# Side-chain swaps in a minibinder against cytochrome c

The surface covered by the starting binder, on a cytochrome c from Pseudomonadota, was largely helical and rich in methionine, with arginines alongside its nonpolar patches. The 69-residue binder met it with two helices and an N-terminal loop. All structures here were modelled, so every effect on binding is a prediction rather than a measurement.

Target sequence: MRPFTFCATLALLFSTAGFAQDPMPMGGGNMGKPMAGRPMPHKVEDKRQVISLTEAERAVVAAEMRQMLASVQGVTDALARGDTQAVVDAASRSGMAMMQEVPAPIRMKFPAPFTQLGMTSHRVFDRIAQETKTVTDPGPTLKLLSEAMQSCIACHASYRFAPPR

Starting binder: QNFLTREDYEDMLQFLYGELKYAKKLLKKEEEEDPDDDDDEEEKEEFIEQIKNYIDRIEWYIDYIKKQL

In silico complex, binder last:
Amino acid sequence: MRPFTFCATLALLFSTAGFAQDPMPMGGGNMGKPMAGRPMPHKVEDKRQVISLTEAERAVVAAEMRQMLASVQGVTDALARGDTQAVVDAASRSGMAMMQEVPAPIRMKFPAPFTQLGMTSHRVFDRIAQETKTVTDPGPTLKLLSEAMQSCIACHASYRFAPPR
Amino acid sequence: QNFLTREDYEDMLQFLYGELKYAKKLLKKEEEEDPDDDDDEEEKEEFIEQIKNYIDRIEWYIDYIKKQL
Repeated sequence: MRPFTFCATLALLFSTAGFAQDPMPMGGGNMGKPMAGRPMPHKVEDKRQVISLTEAERAVVAAEMRQMLASVQGVTDALARGDTQAVVDAASRSGMAMMQEVPAPIRMKFPAPFTQLGMTSHRVFDRIAQETKTVTDPGPTLKLLSEAMQSCIACHASYRFAPPR
Repeated sequence: QNFLTREDYEDMLQFLYGELKYAKKLLKKEEEEDPDDDDDEEEKEEFIEQIKNYIDRIEWYIDYIKKQL
């Protein structure tokens, strides 16, 4: 009996068309440069994309950000206490409905990827509220919370606010 | 995104439809109003362009999400 097996390796031709665009400033920019182990420079260049907001407009957005952080704290605290309804209540405070609390004139200033990250994070908070039925296994709820926070991290790595000129 | 569900996309669409309706109403209002005496015509033109660009972004997202469903 002769084992006669030679799988020809297929050379996979991947098209490079897809997302061969300039990277969005979230997470991917120049973060591959070796910053670790270097002395902290006297000034750090901030390469995030600027969104021009007045001080009053920034205050409105900052209030939304504080509420989302409060929802993160509320979900984790409720999971630690084993309180399913408190998980639901904390998450629902930062769902999609919260996006309308930022006035539309401010929302119109957000670039498309900023809006996508915002919708993703707010929708995932609604999912936490809708899908958390028990906290005896907190794993599923923690996974959803982690996904919401990945959107937070990506946005905060990509954008900053600055006053208009 | 593999993480987002059909229900997630449907809820995002409802938000985007509301945004589109608002932005189109605002555009019509701004295009029909004369500039005030003190307003810079350039400022009004810039605001109208911002609204049009926002409408384009919303319409792009609506189309993108519909393709996921």

Below, residues numbered 96 and above belong to the target, and all others to the binder.

## D to E at position 8, Y to S at 54, R to Q at 57

This mutant was predicted to bind far less avidly than the starting design. In helix 1, D8 had formed salt bridges with target R123 and R127. In helix 2, Y54 had rested against R107 and M108, while R57 hydrogen-bonded to the M108 backbone. The mutant had no reliable pose, and the three swaps could not be separated.

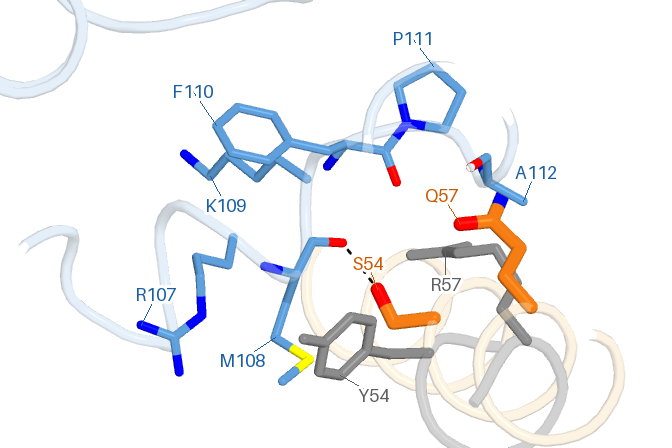
The swaps at 54 (Y to S) and 57 (R to Q) near target R107, M108 and A112, with old side chains gray, new ones orange and target residues blue. In every panel, a dashed line is a polar contact in that particular model; some don't hold up in repeat predictions, and the text doesn't count them.

## I to N at position 51, Y to G at 54

Modelling indicated severely impaired binding. Both original residues had touched target M108. Removing their nonpolar bulk probably left that methionine uncovered, and glycine may also have weakened helix 2.

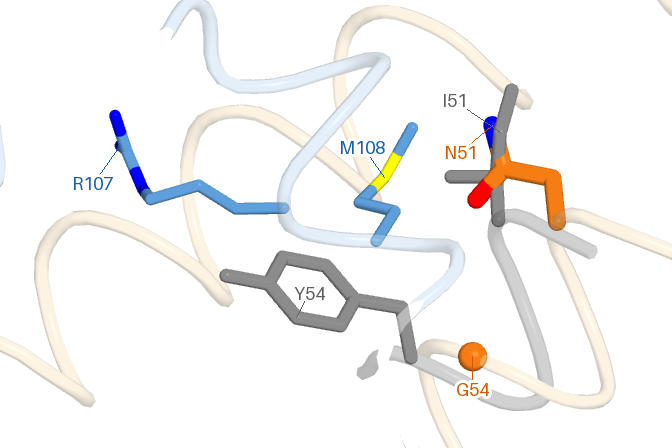
The swaps at 51 (I to N) and 54 (Y to G) beside target R107 and M108.

## L to M at position 4

After this swap, predicted affinity was about the same. The loop leucine had grazed target T120 and R127, and methionine grazed T120 and R123, suggesting that either served at this loose contact. The starting design was retained.

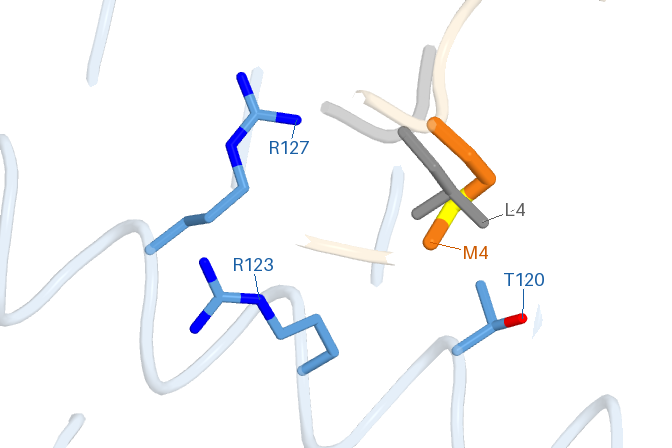
L to M at position 4, with target T120, R123 and R127.

## F to W at position 15, R to K at 57, D to K at 63

This mutant was expected to bind more avidly and became the best design so far. W15 kept the phenylalanine's contacts with target M96, M99 and M119 but lost Q100. K57 gave up A112 and hydrogen-bonded to the backbone of F110 as well as M108. Position 63 made no lasting contact in either form. A broader ring among methionines and an amine between backbone carbonyls were both plausible benefits, but neither was isolated.

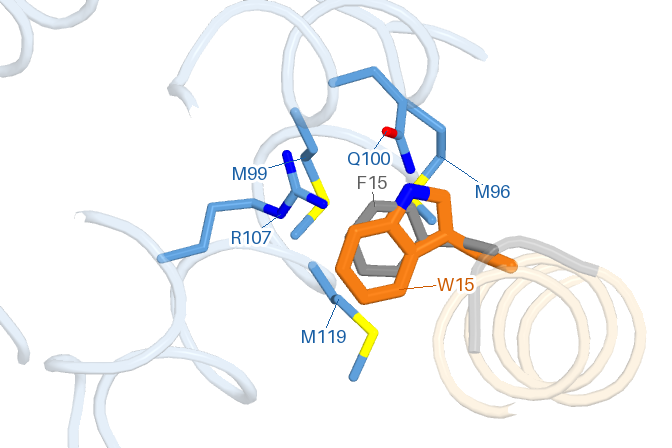
F to W at position 15, with target M96, M99 and M119.

## F to H at position 3, W to S at 15

The model pointed to greatly weakened binding. F3 had lain against target V124, L144 and E147, and W15 against the methionine cluster. Making both sites more polar presumably sacrificed hydrophobic burial, although no dependable pose remained to show it.

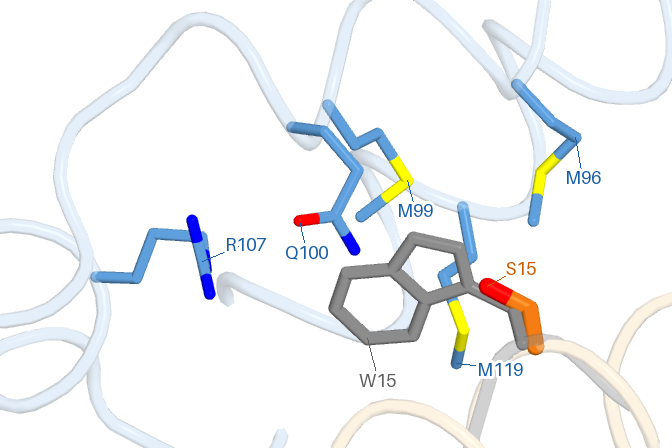
W to S at position 15, laid onto the earlier pose beside target M96, M99 and M119.

## M to K at position 12, W to D at 15, K to M at 57

With these swaps, computed affinity fell steeply. M12 had contacted target M119, T120 and R123. Charges at 12 and 15 probably suited the methionine surface poorly, and M57 had no amine for the backbone hydrogen bonds.

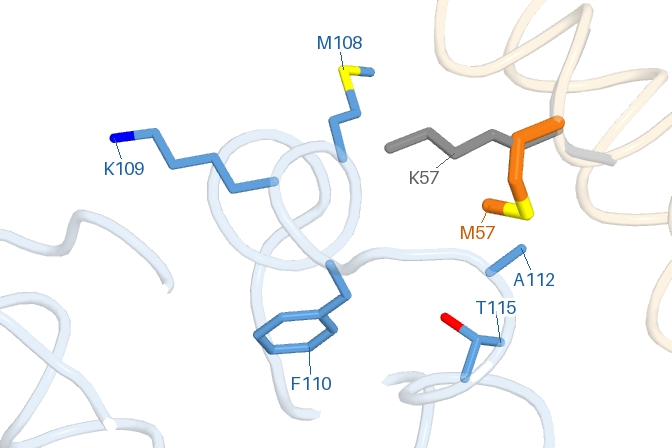
K to M at position 57, laid onto the earlier pose beside target M108 and F110.

## Q to H at position 1, E to Q at 7, K to Y at 57

This mutant was predicted to bind less avidly than the best design so far. Positions 1 and 7 only brushed the target before and after. Y57 leaned on A112 but lacked the lysine's hydrogen bonds to M108 and F110, the likeliest cause, though an untested one.

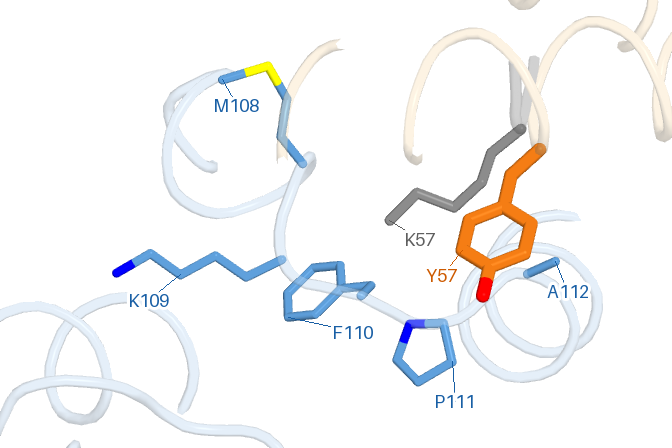
K to Y at position 57, with target M108, F110 and A112.

## E to D at position 19

Modelled binding was essentially unaltered. The shorter acid in helix 1 preserved the salt bridge to target R107, so length seemed to matter little here. E19 was kept.

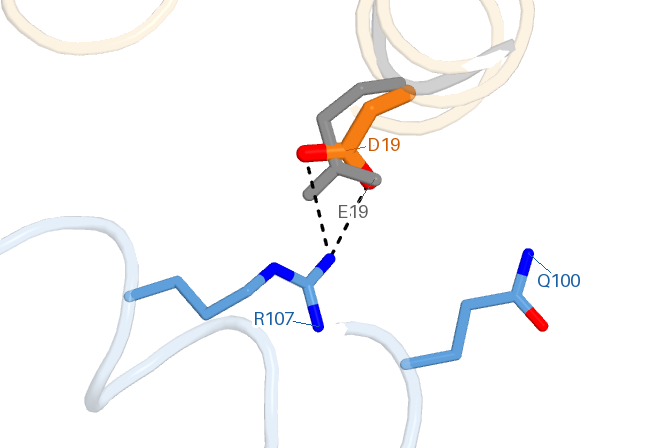
E to D at position 19, with target Q100 and R107.

## Q to M at position 1, M to V at 12, Y to P at 64

After these swaps, expected affinity was far lower, and the model found no convincing complex. Q1 and Y64 had only skimmed target Q116. Valine may have been too short to replace M12 against M119, while proline could have disrupted helix 2.

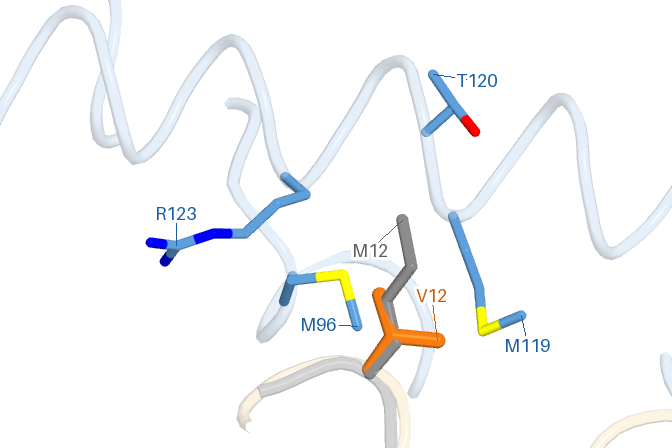
M to V at position 12, laid onto the earlier pose beside target M119, T120 and R123.

## E to A at position 7, D to P at 8, Y to N at 54

This mutant was predicted to bind much less avidly. E7 had been peripheral, but the other swaps removed the acid pairing with target R123 and R127 and the ring covering M108. Either loss, or a proline within helix 1, could have been responsible.

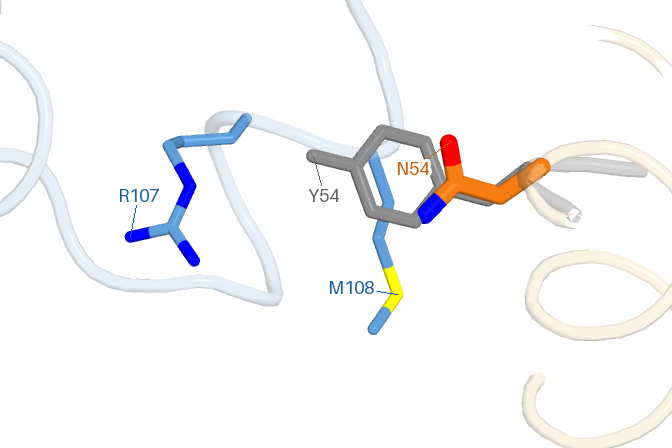
Y to N at position 54, laid onto the earlier pose beside target R107 and M108.

## L to I at position 4, E to I at 19

Modelling gave sharply impaired binding. L4 had scarcely reached target T120, whereas E19 had paired with R107. Since aspartate had been tolerated at 19, the missing charge was the more likely explanation.

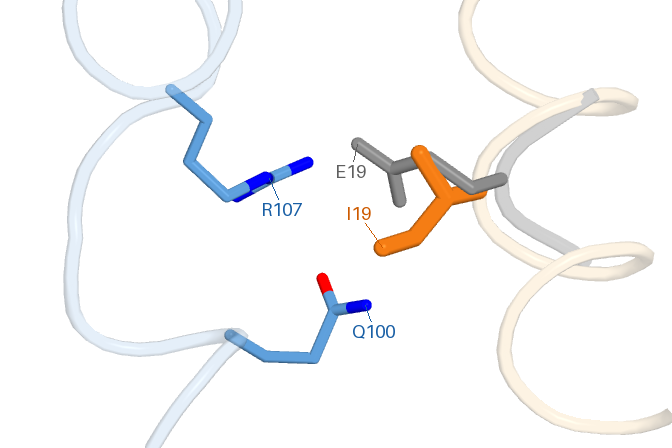
E to I at position 19, laid onto the earlier pose beside target Q100 and R107.

## D to E at position 8

After this swap alone, predicted affinity was far lower, with no trustworthy pose. The charge was unchanged, so the salt bridges to target R123 and R127 may have required the shorter reach of aspartate. This swap might by itself have accounted for the first mutant's result.

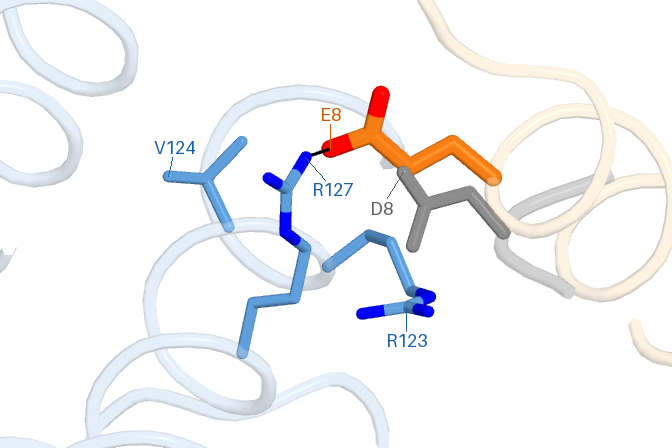
D to E at position 8, with target R123, V124 and R127.

## E to R at position 7, D to E at 11

This mutant was expected to bind more avidly, and both swaps were carried forward. E11 still touched target R123 and avoided the aspartate's proximity to the like-charged D126, but it lacked the salt bridge in this model. R7 brought a positive charge near R123. These contacts did not readily explain the gain.

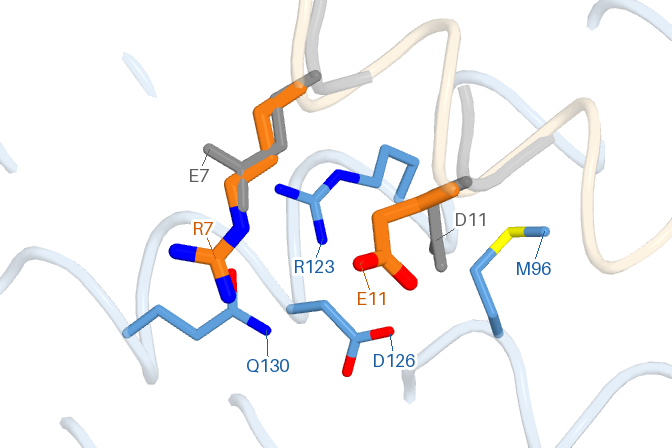
The swaps at 7 (E to R) and 11 (D to E), with target R123 and D126.

## M to F at position 12

The model indicated greatly improved binding, making this the best design so far. Phenylalanine kept target M119 but exchanged T120 and R123 for A112, T115 and Q116. The binder shifted, and F3 left V124, L144 and the R127 backbone for L117, Q150 and S151. The rigid ring probably favored a better-fitting placement of the whole binder.

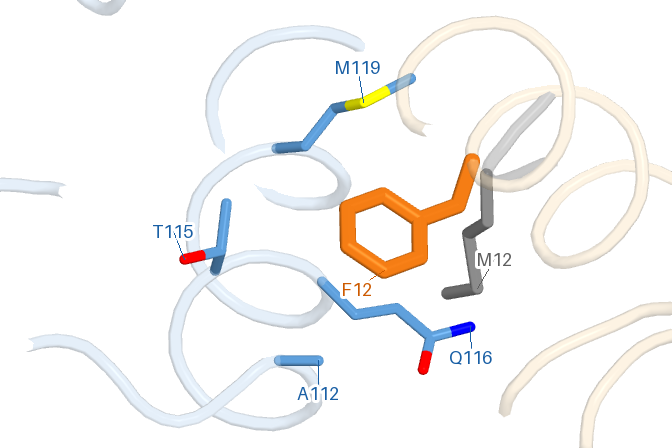
M to F at position 12, with the old binder laid onto the new pose beside target A112, T115, Q116 and M119.

## Y to L at position 22

After this swap, computed affinity was lower. Tyrosine in helix 1 had rested on target A104, whereas leucine only grazed A104 and R107. The binder moved again, and F3 returned toward V124 and E147, suggesting that the larger ring had helped to hold the shifted pose.

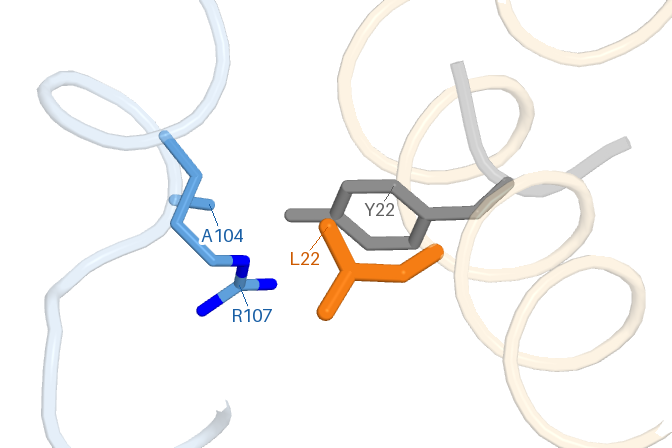
Y to L at position 22, with target A104 and R107.

## F to E at position 47

This mutant was predicted to bind about as well as the best design so far. Glutamate lost the contact that F47 had made from helix 2 to target P105, which apparently contributed little. The swap was not kept.

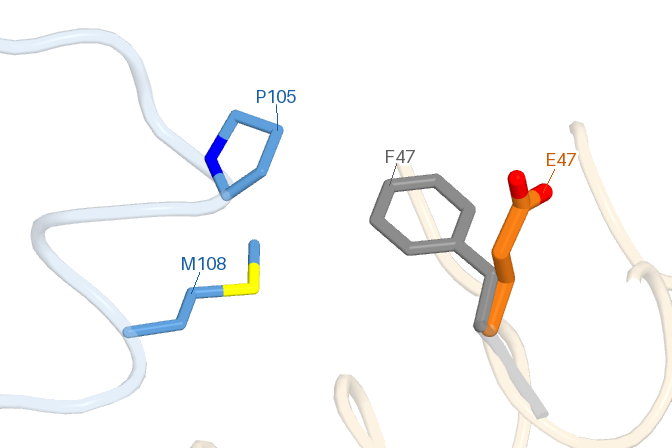
F to E at position 47, with target P105 and M108.

## The final design and the target's preferences

The best design overall, predicted to bind far better than the start, carried R7, E11, F12, W15, K57 and K63.

Final binder: QNFLTRRDYEEFLQWLYGELKYAKKLLKKEEEEDPDDDDDEEEKEEFIEQIKNYIDKIEWYIKYIKKQL

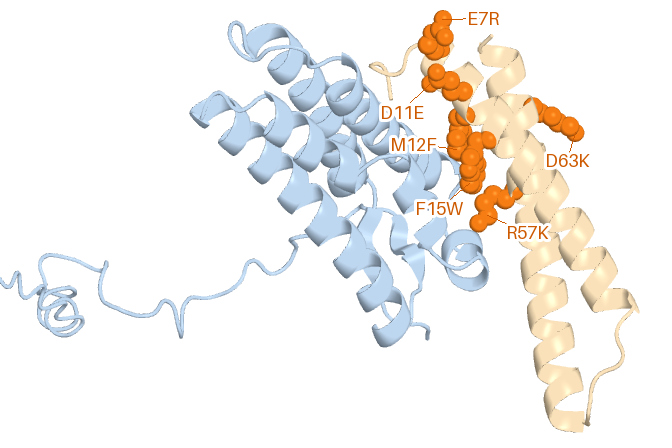
The final complex, with the target pale blue, the binder pale orange and side chains that differ from the start as orange spheres.

The predictions favored aromatic side chains along helix 1: F12 against target A112, T115, Q116 and M119, W15 against M99 and M119, and Y22 on A104. Single swaps supported F12 and Y22 directly. Loop residue F3 covered L117 and A154, while I51 and Y54 covered M108, although their importance was inferred only from combined swaps. Y61, never varied, hydrogen-bonded to Q116.

Among polar residues, the models favored an acid of either length at 19 for R107, and lysine at 57 for the M108 and F110 backbone. E11 formed a salt bridge with R123 in the final model. Aspartate at 8 was preferred to glutamate before the pose shifted, but was not a steady contact afterward. Positions 4 and 47 each tolerated a swap. The predictions argued against small or polar residues facing the methionines, loss of the charge at 19, and proline or glycine within the helices.